Interviewer: A tyrosine on a target helix, with antibody loops gathered around its ring, marks this site on the bacterial exodeoxyribonuclease 7 small subunit. The binder is an antibody Fv.

The target sequence is: MAESDANADIASMSFEQALQELEKIVESLEQGNVELEKSIGYYERGEKLRDHCQKLLGAAEAKVEKIRLNADGKPAGTEPLDPE

The starting design is: VH: EVQLVESGGGLVQPGGSLRLSCAASGFSFSLSYMNWVRQAPGKGLEWVGEIEPPARSYTTHYAESVKGRFTISRDDSKNSLYLQMNSLKTEDTAVYYCARKLPFWMLLSSNYNYEDPWGQGTTVTVSS VL: DIVMTQTPLSLSVTPGQPASISCKSSQSLVFFIGINLLNWVLQKPGQSPQRLIYEASNRDSGVPDRFSGSGSGTDFTLKISRVEAEDVGVYYCMQSLSLLTFGQGTKLEIK

Predicted complex (target, then binder):
């Protein structure tokens, strides 16, 4: 499980850490001198870093919705905040 | 400039086979996900399948309606995408288009050209 | 699979009047912060499809500024501020976040 997963560290990253690593992977691939074997790893890790960034952003939005519910003091409808 | 040119369509009887080709130019074909999309007469656009780039181990995905009958392949040295269609049915009658999908890192880059034109398509008619 | 639902499926518009087409996805199309992988594609009568809008709101080169795309997440809109005769055709929304899927299409006609 964790033994074979070189990307297990991603789950514990902050948004800023994950974004910084993602930017480095993009820069490496843009330069075009990454051999196929390394590219396979960068595609996998980069996509997982992106997913992690999105997960953390979604959790922040959920917290804002709960705050609105509590601040209103009323039963909230099912209308979420606009995502952008 | 990005160009996609489909070919190989024709008239075939039910149960027959046909092989379509897509010639690509103007972009790094070997870095891209490649797709087949079709449009039956008077109908909407329908995804057929996808083949991933070498960095994704050439993994393929198919619409349920074609799984087991169609095979997507690619030749990166020729910038070419292929669709092998076997056991053709009348409902496979359509214009077939190829389409590219950018890898995640190109979508995050400010330096990449997002041009993505459609080709003219190639017509497959399956009729007795 | 991400299901794309367009409304209306048919739209008849007086020349010079605005038109609006809605597209809703069964899952969020946010690829990354500020990037929604939703395209609008127009197929004019007798022609191949052509992309009008990419990433929800960016016009392709040569597309008149009377076309505008908006929305994010699961709700997207294509607006034509003043419909012209050349705008007749079928409009599709399409997502590229996952395996490609298309809306049913909206046929735009001049009345």
């Amino acid at each position: 499980m964790a033994e074979s997963d070189a990307n297990a560290d991603i789950a514990s990253m902050s948004f800023e850490q994950a974004l910084q690593e993602l930017e480095k992977i993009v820069e490496s691939l843009e330069q075009g001198n990454v051999e196929l074997e390394k590219s396979i790893g960068y595609y996998e890790r980069g996509e997982k870093l992106r997913d992690h960034c999105q997960k953390l952003l979604g959790a922040a939005e959920a917290k804002v919705e709960k705050i609105r519910l509590n601040a209103d003091g009323k039963p909230a409808g099912t209308e979420p905040l606009d995502p952008e | 400039e990005v160009q996609l040119v489909e070919s190989g369509g024709g008239l075939v009887q039910p149960g027959g086979s046909l092989r379509l080709s897509c010639a690509a130019s103007g972009f790094s074909f070997s870095l891209s996900y490649m797709n087949w999309v079709r449009q039956a007469p008077g109908k909407g656009l329908e995804w057929v399948g996808e083949i991933e780039p070498p960095a994704r181990s050439y993994t393929t995905h198919y619409a349920e309606s074609v799984k087991g009958r169609f095979t997507i392949s690619r030749d990166d040295s020729k910038n070419s995408l292929y669709l092998q269609m076997n056991s053709l049915k009348t409902e496979d009658t359509a214009v077939y288009y190829c389409a590219r999908k950018l890898p995640f890192w190109m979508l995050l880059s400010s330096n990449y050209n997002y041009e993505d034109p459609w080709g003219q398509g190639t017509t497959v008619t399956v009729s007795s | 699979d991400i299901v794309m639902t367009q409304t209306p499926l048919s739209l008849s518009v007086t020349p010079g009047q605005p038109a609006s087409i809605s597209c809703k996805s069964s899952q969020s199309l946010v690829f990354f912060i500020g990037i929604n992988l939703l395209n609008w594609v127009l197929q004019k009568p007798g022609q191949s499809p052509q992309r009008l809008i990419y990433e929800a709101s960016n016009r392709d080169s040569g597309v008149p500024d009377r076309f505008s795309g908006s929305g994010s997440g699961t709700d997207f809109t294509l607006k034509i501020s003043r419909v012209e005769a050349e705008d007749v055709g079928v409009y599709y929304c399409m997502q590229s976040l996952s395996l490609l899927t298309f809306g049913q299409g909206t046929k735009l006609e001049i009345k």

How do they meet?

Designer: That tyrosine is target Tyr43. Numbering is sequential along each chain, with HC and LC marking the binder's heavy and light chains. The structures and binding changes here are all computed predictions, not observations. At the start, HC Ala55, Arg56, Pro103, Phe104 and Trp105 surround the tyrosine, while LC Phe31, Phe32 and Ile33 cover a neighbouring patch.

Interviewer: The first trial is HC W105L/LC I33F. What's its effect on binding?

Designer: Negative, as predicted. HC Trp105 lies against target Val26, Leu29, Glu30 and Tyr43, hydrogen bonding to the tyrosine, and LC Ile33 meets target Phe15. The variant has no reliable pose, so its contacts are unknown. Losing the broad indole ring may hurt, but either replacement could be responsible. The start remains the running best.

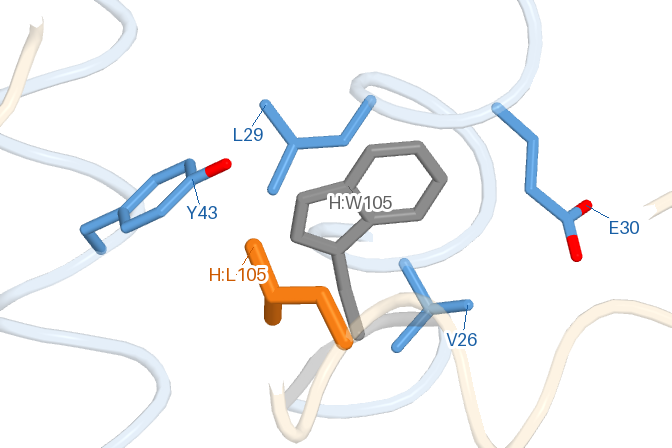
HC W105L is laid onto the earlier pose, with the old side chain gray, the new one orange, and target Val26, Leu29, Glu30 and Tyr43 blue. Dashes in these pictures mark polar contacts in a single prediction; only those that persist from model to model count as bonds in the text.

Interviewer: Is the LC V30L version a better binder than the running best?

Designer: Yes, it's predicted to be the better binder. LC Val30, in CDR-L1, only grazes target Gln54, and leucine makes no lasting target contact, so the contacts don't explain the gain. This becomes the running best, with somewhat different modelled contacts elsewhere.

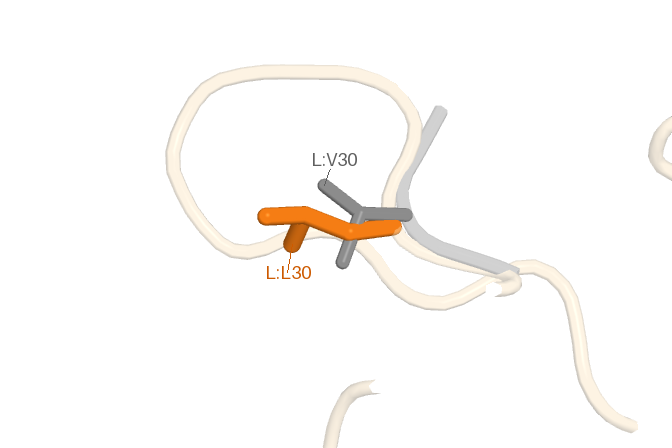
LC V30L is shown with the old binder laid onto the new pose and no target residue close enough to draw.

Interviewer: Does HC S30N/R56W make it bind better?

Designer: No, it's predicted to bind far worse. HC Ser30 has no steady partner on the target, while HC Arg56, in CDR-H2, rests against target Tyr43. The variant can't be placed with confidence. A rigid indole may not fit where flexible arginine does, though this trial doesn't separate the replacements.

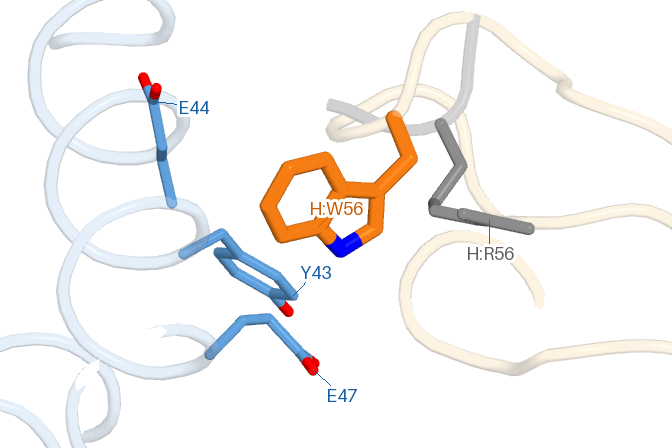
HC R56W is shown with target Tyr43, Glu44 and Glu47.

Interviewer: True or false: HC A55R/Y112M changes binding very little.

Designer: False; predicted binding deteriorates sharply. HC Ala55, in CDR-H2, nestles against target Ile40 and Tyr43, whereas HC Tyr112, in CDR-H3, makes no consistent contact. No dependable pose emerges. A long, charged arginine could crowd that hydrophobic spot, but the other replacement may matter too.

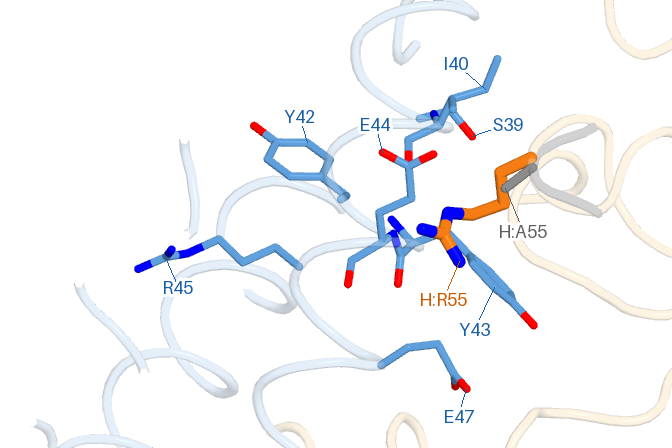
HC A55R is laid onto the earlier pose, near target residues including Ile40, Tyr43 and Glu44.

Interviewer: What's the effect of HC S30L/P54W?

Designer: Strongly negative, in the prediction. HC Ser30, in CDR-H1, doesn't steadily engage the target, and HC Pro54 just brushes target Leu36 and Ile40. The new contacts are uncertain. Swapping proline for tryptophan adds bulk and frees the backbone, which might distort CDR-H2, although neither replacement is isolated.

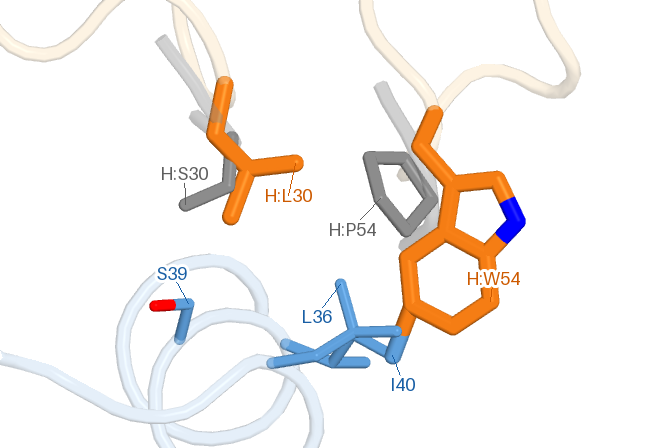
HC S30L/P54W is shown with target Leu36, Ser39 and Ile40.

Interviewer: Is HC A55I/Y112L a better binder than the running best?

Designer: No, it's modelled as a much poorer one. Again HC Ala55, against target Ile40 and Tyr43, changes alongside HC Tyr112, which lacks a steady contact, and the pose is unresolved. Isoleucine is hydrophobic, so if that replacement is the cause, size or branching is the likely trouble.

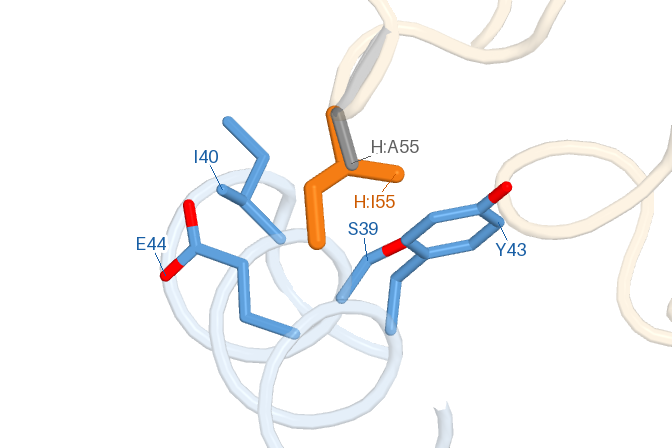
HC A55I is laid onto the earlier pose beside target Ser39, Ile40, Tyr43 and Glu44.

Interviewer: Does HC P103F improve binding?

Designer: No, computed binding is far worse. HC Pro103, in CDR-H3, sits against target Tyr43, and the phenylalanine variant finds no convincing pose. Proline rings pack well on aromatic faces while restraining the backbone, and phenylalanine may disturb both roles.

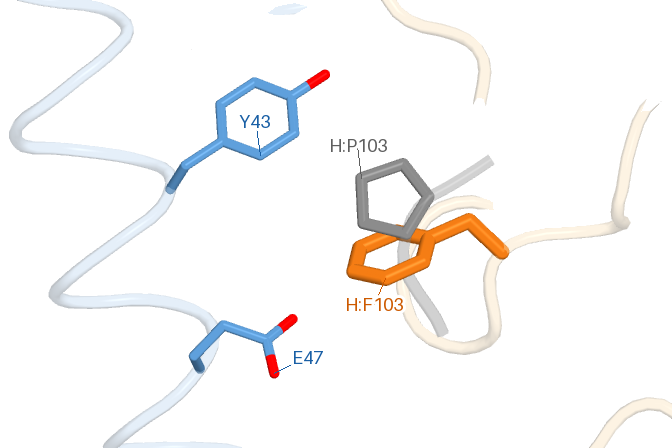
HC P103F is shown with target Tyr43 and Glu47.

Interviewer: True or false: HC A55W makes little difference.

Designer: False; predicted binding falls steeply, and this replacement acts alone. HC Ala55 meets target Ile40 and Tyr43 with just a methyl side chain, while tryptophan leaves the pose undetermined. I infer that there's too little room for a large ring.

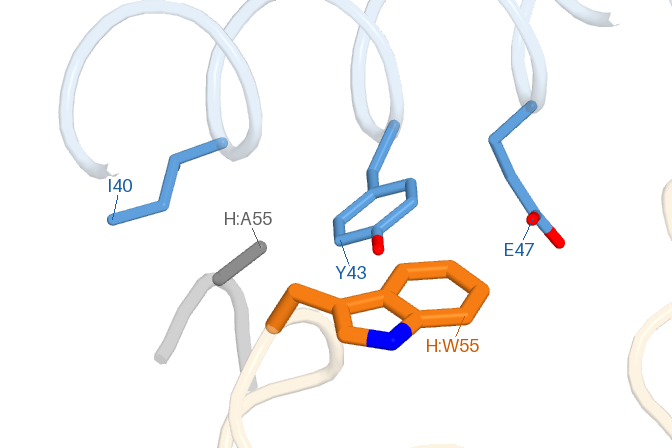
HC A55W is shown with target Ile40, Tyr43 and Glu47.

Interviewer: What's the effect of HC W105L by itself?

Designer: Strongly negative, as computed. In the running best, HC Trp105 in CDR-H3 touches target Leu29 and Tyr43. With leucine there's no trustworthy pose. Hydrophobicity alone seems insufficient, and the indole's broad, flat surface may be what counts.

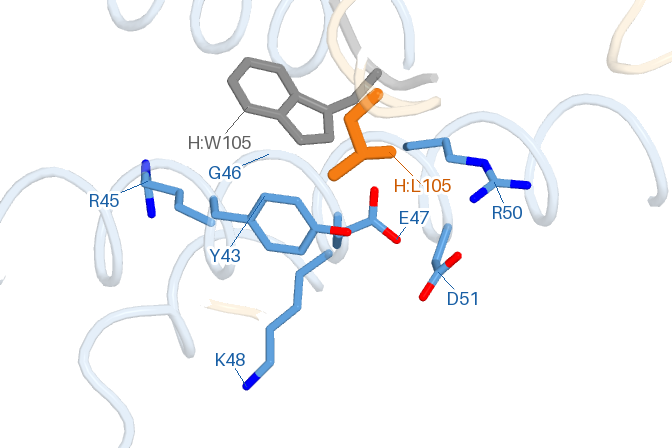
HC W105L is laid onto the earlier pose, near target residues including Tyr43, Gly46, Glu47 and Arg50.

Interviewer: Is the HC W105Q/Y112M version a better binder?

Designer: No, it's expected to be far poorer. It removes the ring touching target Leu29 and Tyr43, along with HC Tyr112, which has no regular target partner. The new arrangement is unclear. Glutamine can donate a hydrogen bond, as tryptophan can, but offers much less nonpolar surface. That's a plausible cause, though the replacements come together.

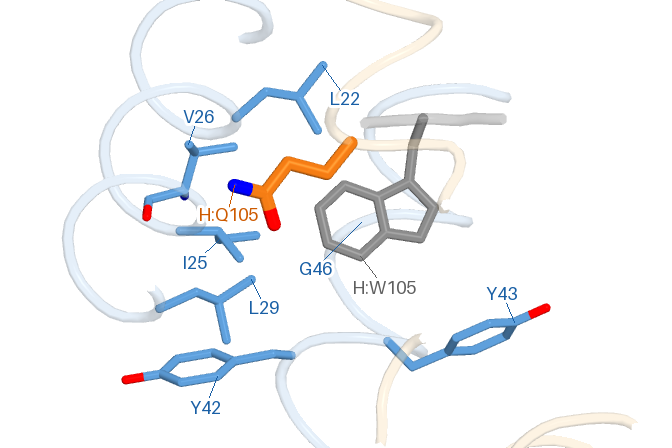
HC W105Q is laid onto the earlier pose, near target residues including Leu22, Val26, Leu29 and Tyr43.

Interviewer: Does HC W105R make it bind better?

Designer: No, predicted binding is much worse. No reliable pose shows arginine taking over the contacts with target Leu29 and Tyr43. It has length and a flat end, but brings charge to a largely nonpolar patch. Leucine, glutamine and arginine all lack the large aromatic ring this position appears to need.

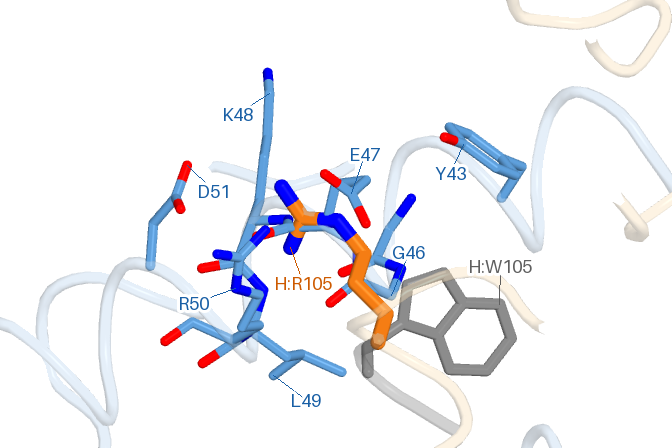
HC W105R is laid onto the earlier pose, near target residues including Tyr43, Glu47, Arg50 and Asp51.

Interviewer: True or false: HC L108Q/LC F32W changes binding very little.

Designer: False; modelled binding deteriorates greatly. HC Leu108 leans on target Leu22, and LC Phe32 on target Cys53 and Gln54. The variant's placement is uncertain. One replacement makes a hydrophobic contact polar and the other enlarges a packed ring, so either could be costly.

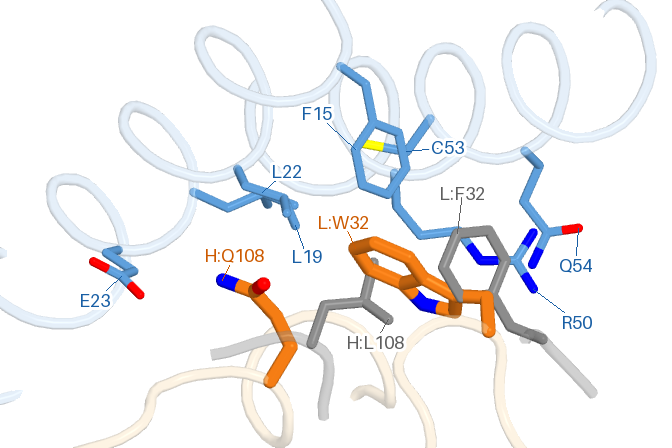
HC L108Q/LC F32W is shown with target residues including Leu19, Leu22, Cys53 and Gln54.

Interviewer: What does HC A55T do to binding?

Designer: The predicted effect is strongly negative. The fit of HC Ala55 against target Ile40 and Tyr43 gives way to an unresolved pose. Threonine is only modestly larger, but it branches near the backbone and adds a hydroxyl. Even that seems too much here.

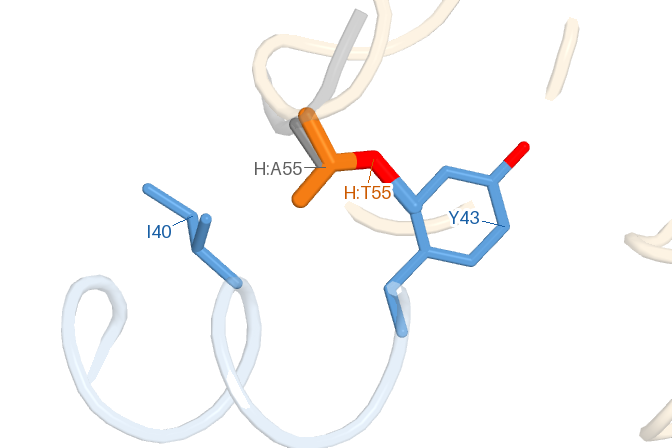
HC A55T is shown with target Ile40 and Tyr43.

Interviewer: Is HC A55G/S109N better than the running best?

Designer: No, it's computed to be a poorer binder. Glycine removes the methyl facing target Ile40 and Tyr43, while asparagine replaces HC Ser109, which skims target Val26. Neither new residue can be confidently placed. Lost packing or a looser loop would fit a preference for alanine, but glycine's share isn't isolated.

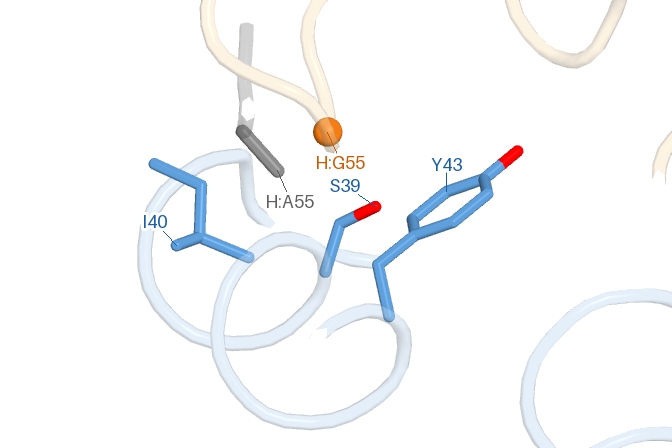
HC A55G is shown with target Ser39, Ile40 and Tyr43.

Interviewer: Does HC P53S strengthen binding?

Designer: No, it's predicted to bind far worse. HC Pro53 has only a glancing contact with target Tyr43, and the serine variant has no settled pose. So slight a contact hardly explains the loss. Perhaps the proline holds CDR-H2 in shape.

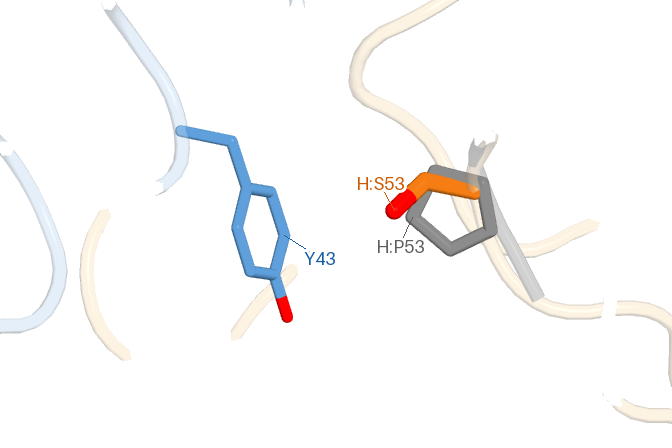
HC P53S is laid onto the earlier pose beside target Tyr43.

Interviewer: True or false: HC L31V leaves binding about the same.

Designer: False; predicted binding improves greatly. HC Leu31, in CDR-H1, scarcely reaches target Tyr43, whereas valine packs against target Leu29, Ser39 and Tyr43. HC Ser28 also gains contact with target Leu29. The shorter side chain may let the loop settle closer. This replacement joins LC V30L in the running best.

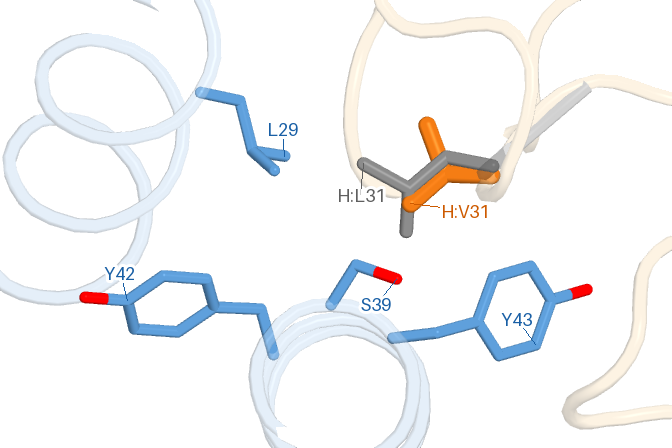
HC L31V is shown with target Leu29, Ser39, Tyr42 and Tyr43.

Interviewer: What's the effect of HC M106Y/LC F31Y?

Designer: Positive, by prediction. HC Met106, in CDR-H3, contacts target Val26. Tyrosine keeps that contact, extends to target Leu29 and Glu30, and hydrogen bonds to the glutamate. LC Tyr31 retains phenylalanine's packing against target Arg50 and adds a hydrogen bond to it. Each tyrosine offers a ring for packing and a hydroxyl for a charged neighbour, so either or both may help. Both are carried forward.

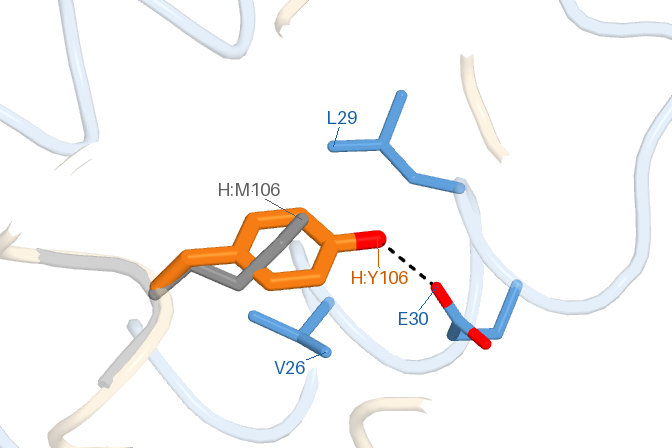
HC M106Y is shown with target Val26, Leu29 and Glu30.

Interviewer: Is the HC Y33M/F104L version a better binder than the running best?

Designer: Yes, it's predicted to be better. HC Tyr33, in CDR-H1, packs against and hydrogen bonds to target Tyr43, which methionine merely grazes. HC Phe104 and the leucine replacing it both just brush target Arg50, and HC Trp105 loses its contact with target Leu29. These contacts don't account for the gain, and neither replacement can take sole credit. Both enter the running best.

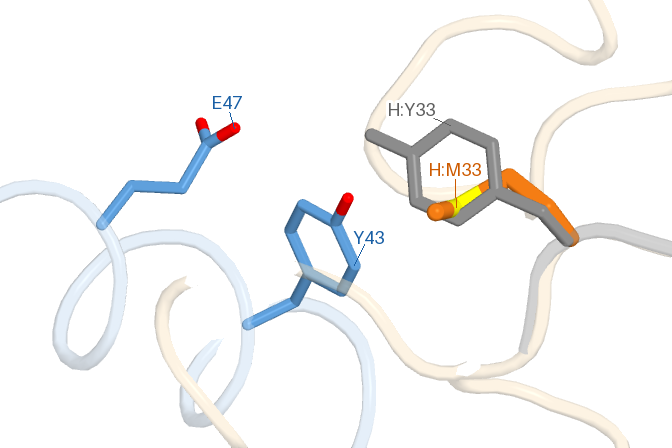
HC Y33M is shown with target Tyr43 and Glu47.

Interviewer: Which design ranks best overall?

Designer: The one carrying HC L31V/Y33M/F104L/M106Y and LC V30L/F31Y. It's predicted to bind far better than the start, with a confidently modelled interface.

Its sequence is: VH: EVQLVESGGGLVQPGGSLRLSCAASGFSFSVSMMNWVRQAPGKGLEWVGEIEPPARSYTTHYAESVKGRFTISRDDSKNSLYLQMNSLKTEDTAVYYCARKLPLWYLLSSNYNYEDPWGQGTTVTVSS VL: DIVMTQTPLSLSVTPGQPASISCKSSQSLLYFIGINLLNWVLQKPGQSPQRLIYEASNRDSGVPDRFSGSGSGTDFTLKISRVEAEDVGVYYCMQSLSLLTFGQGTKLEIK

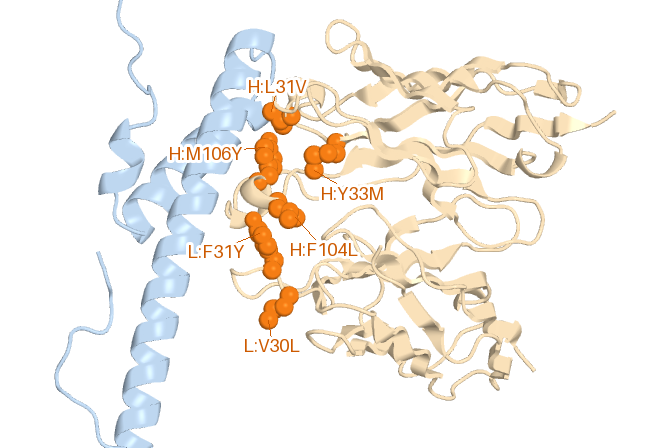
The whole final complex shows the target in pale blue, the binder in pale orange, and side chains that differ from the start as orange spheres.

Interviewer: So what does this target want from a binder?

Designer: The predictions favor a close fit around target Tyr43, supplied by compact HC Val31, Pro53, Ala55 and Pro103, together with HC Arg56. HC Pro54 extends that surface over target Leu36 and Ile40. They also favor a large aromatic at HC Trp105, which in the final model spans target Leu22, Ile25, Tyr43, Gly46, Glu47 and Arg50.

Beside that core, the favored design keeps hydrophobic side chains: HC Leu108 against target Leu19, Leu22, Arg50 and Cys53, and LC Phe32 against target Arg50, Cys53, Gln54 and Leu57. Hydrogen bond donors meet the acidic residues, with HC Tyr106 and Asn113 bonding to target Glu30, and HC Ser109, Ser110 and Asn111 to target Glu23, although those bonds aren't tested individually.

The predictions argue against enlarging HC Ala55, giving up the ring of HC Trp105, or replacing HC Pro53 or Pro103. Caution about HC Pro54, Arg56 and Leu108 and LC Phe32 rests only on paired replacements. Around this tyrosine, fit appears to matter more than added bulk.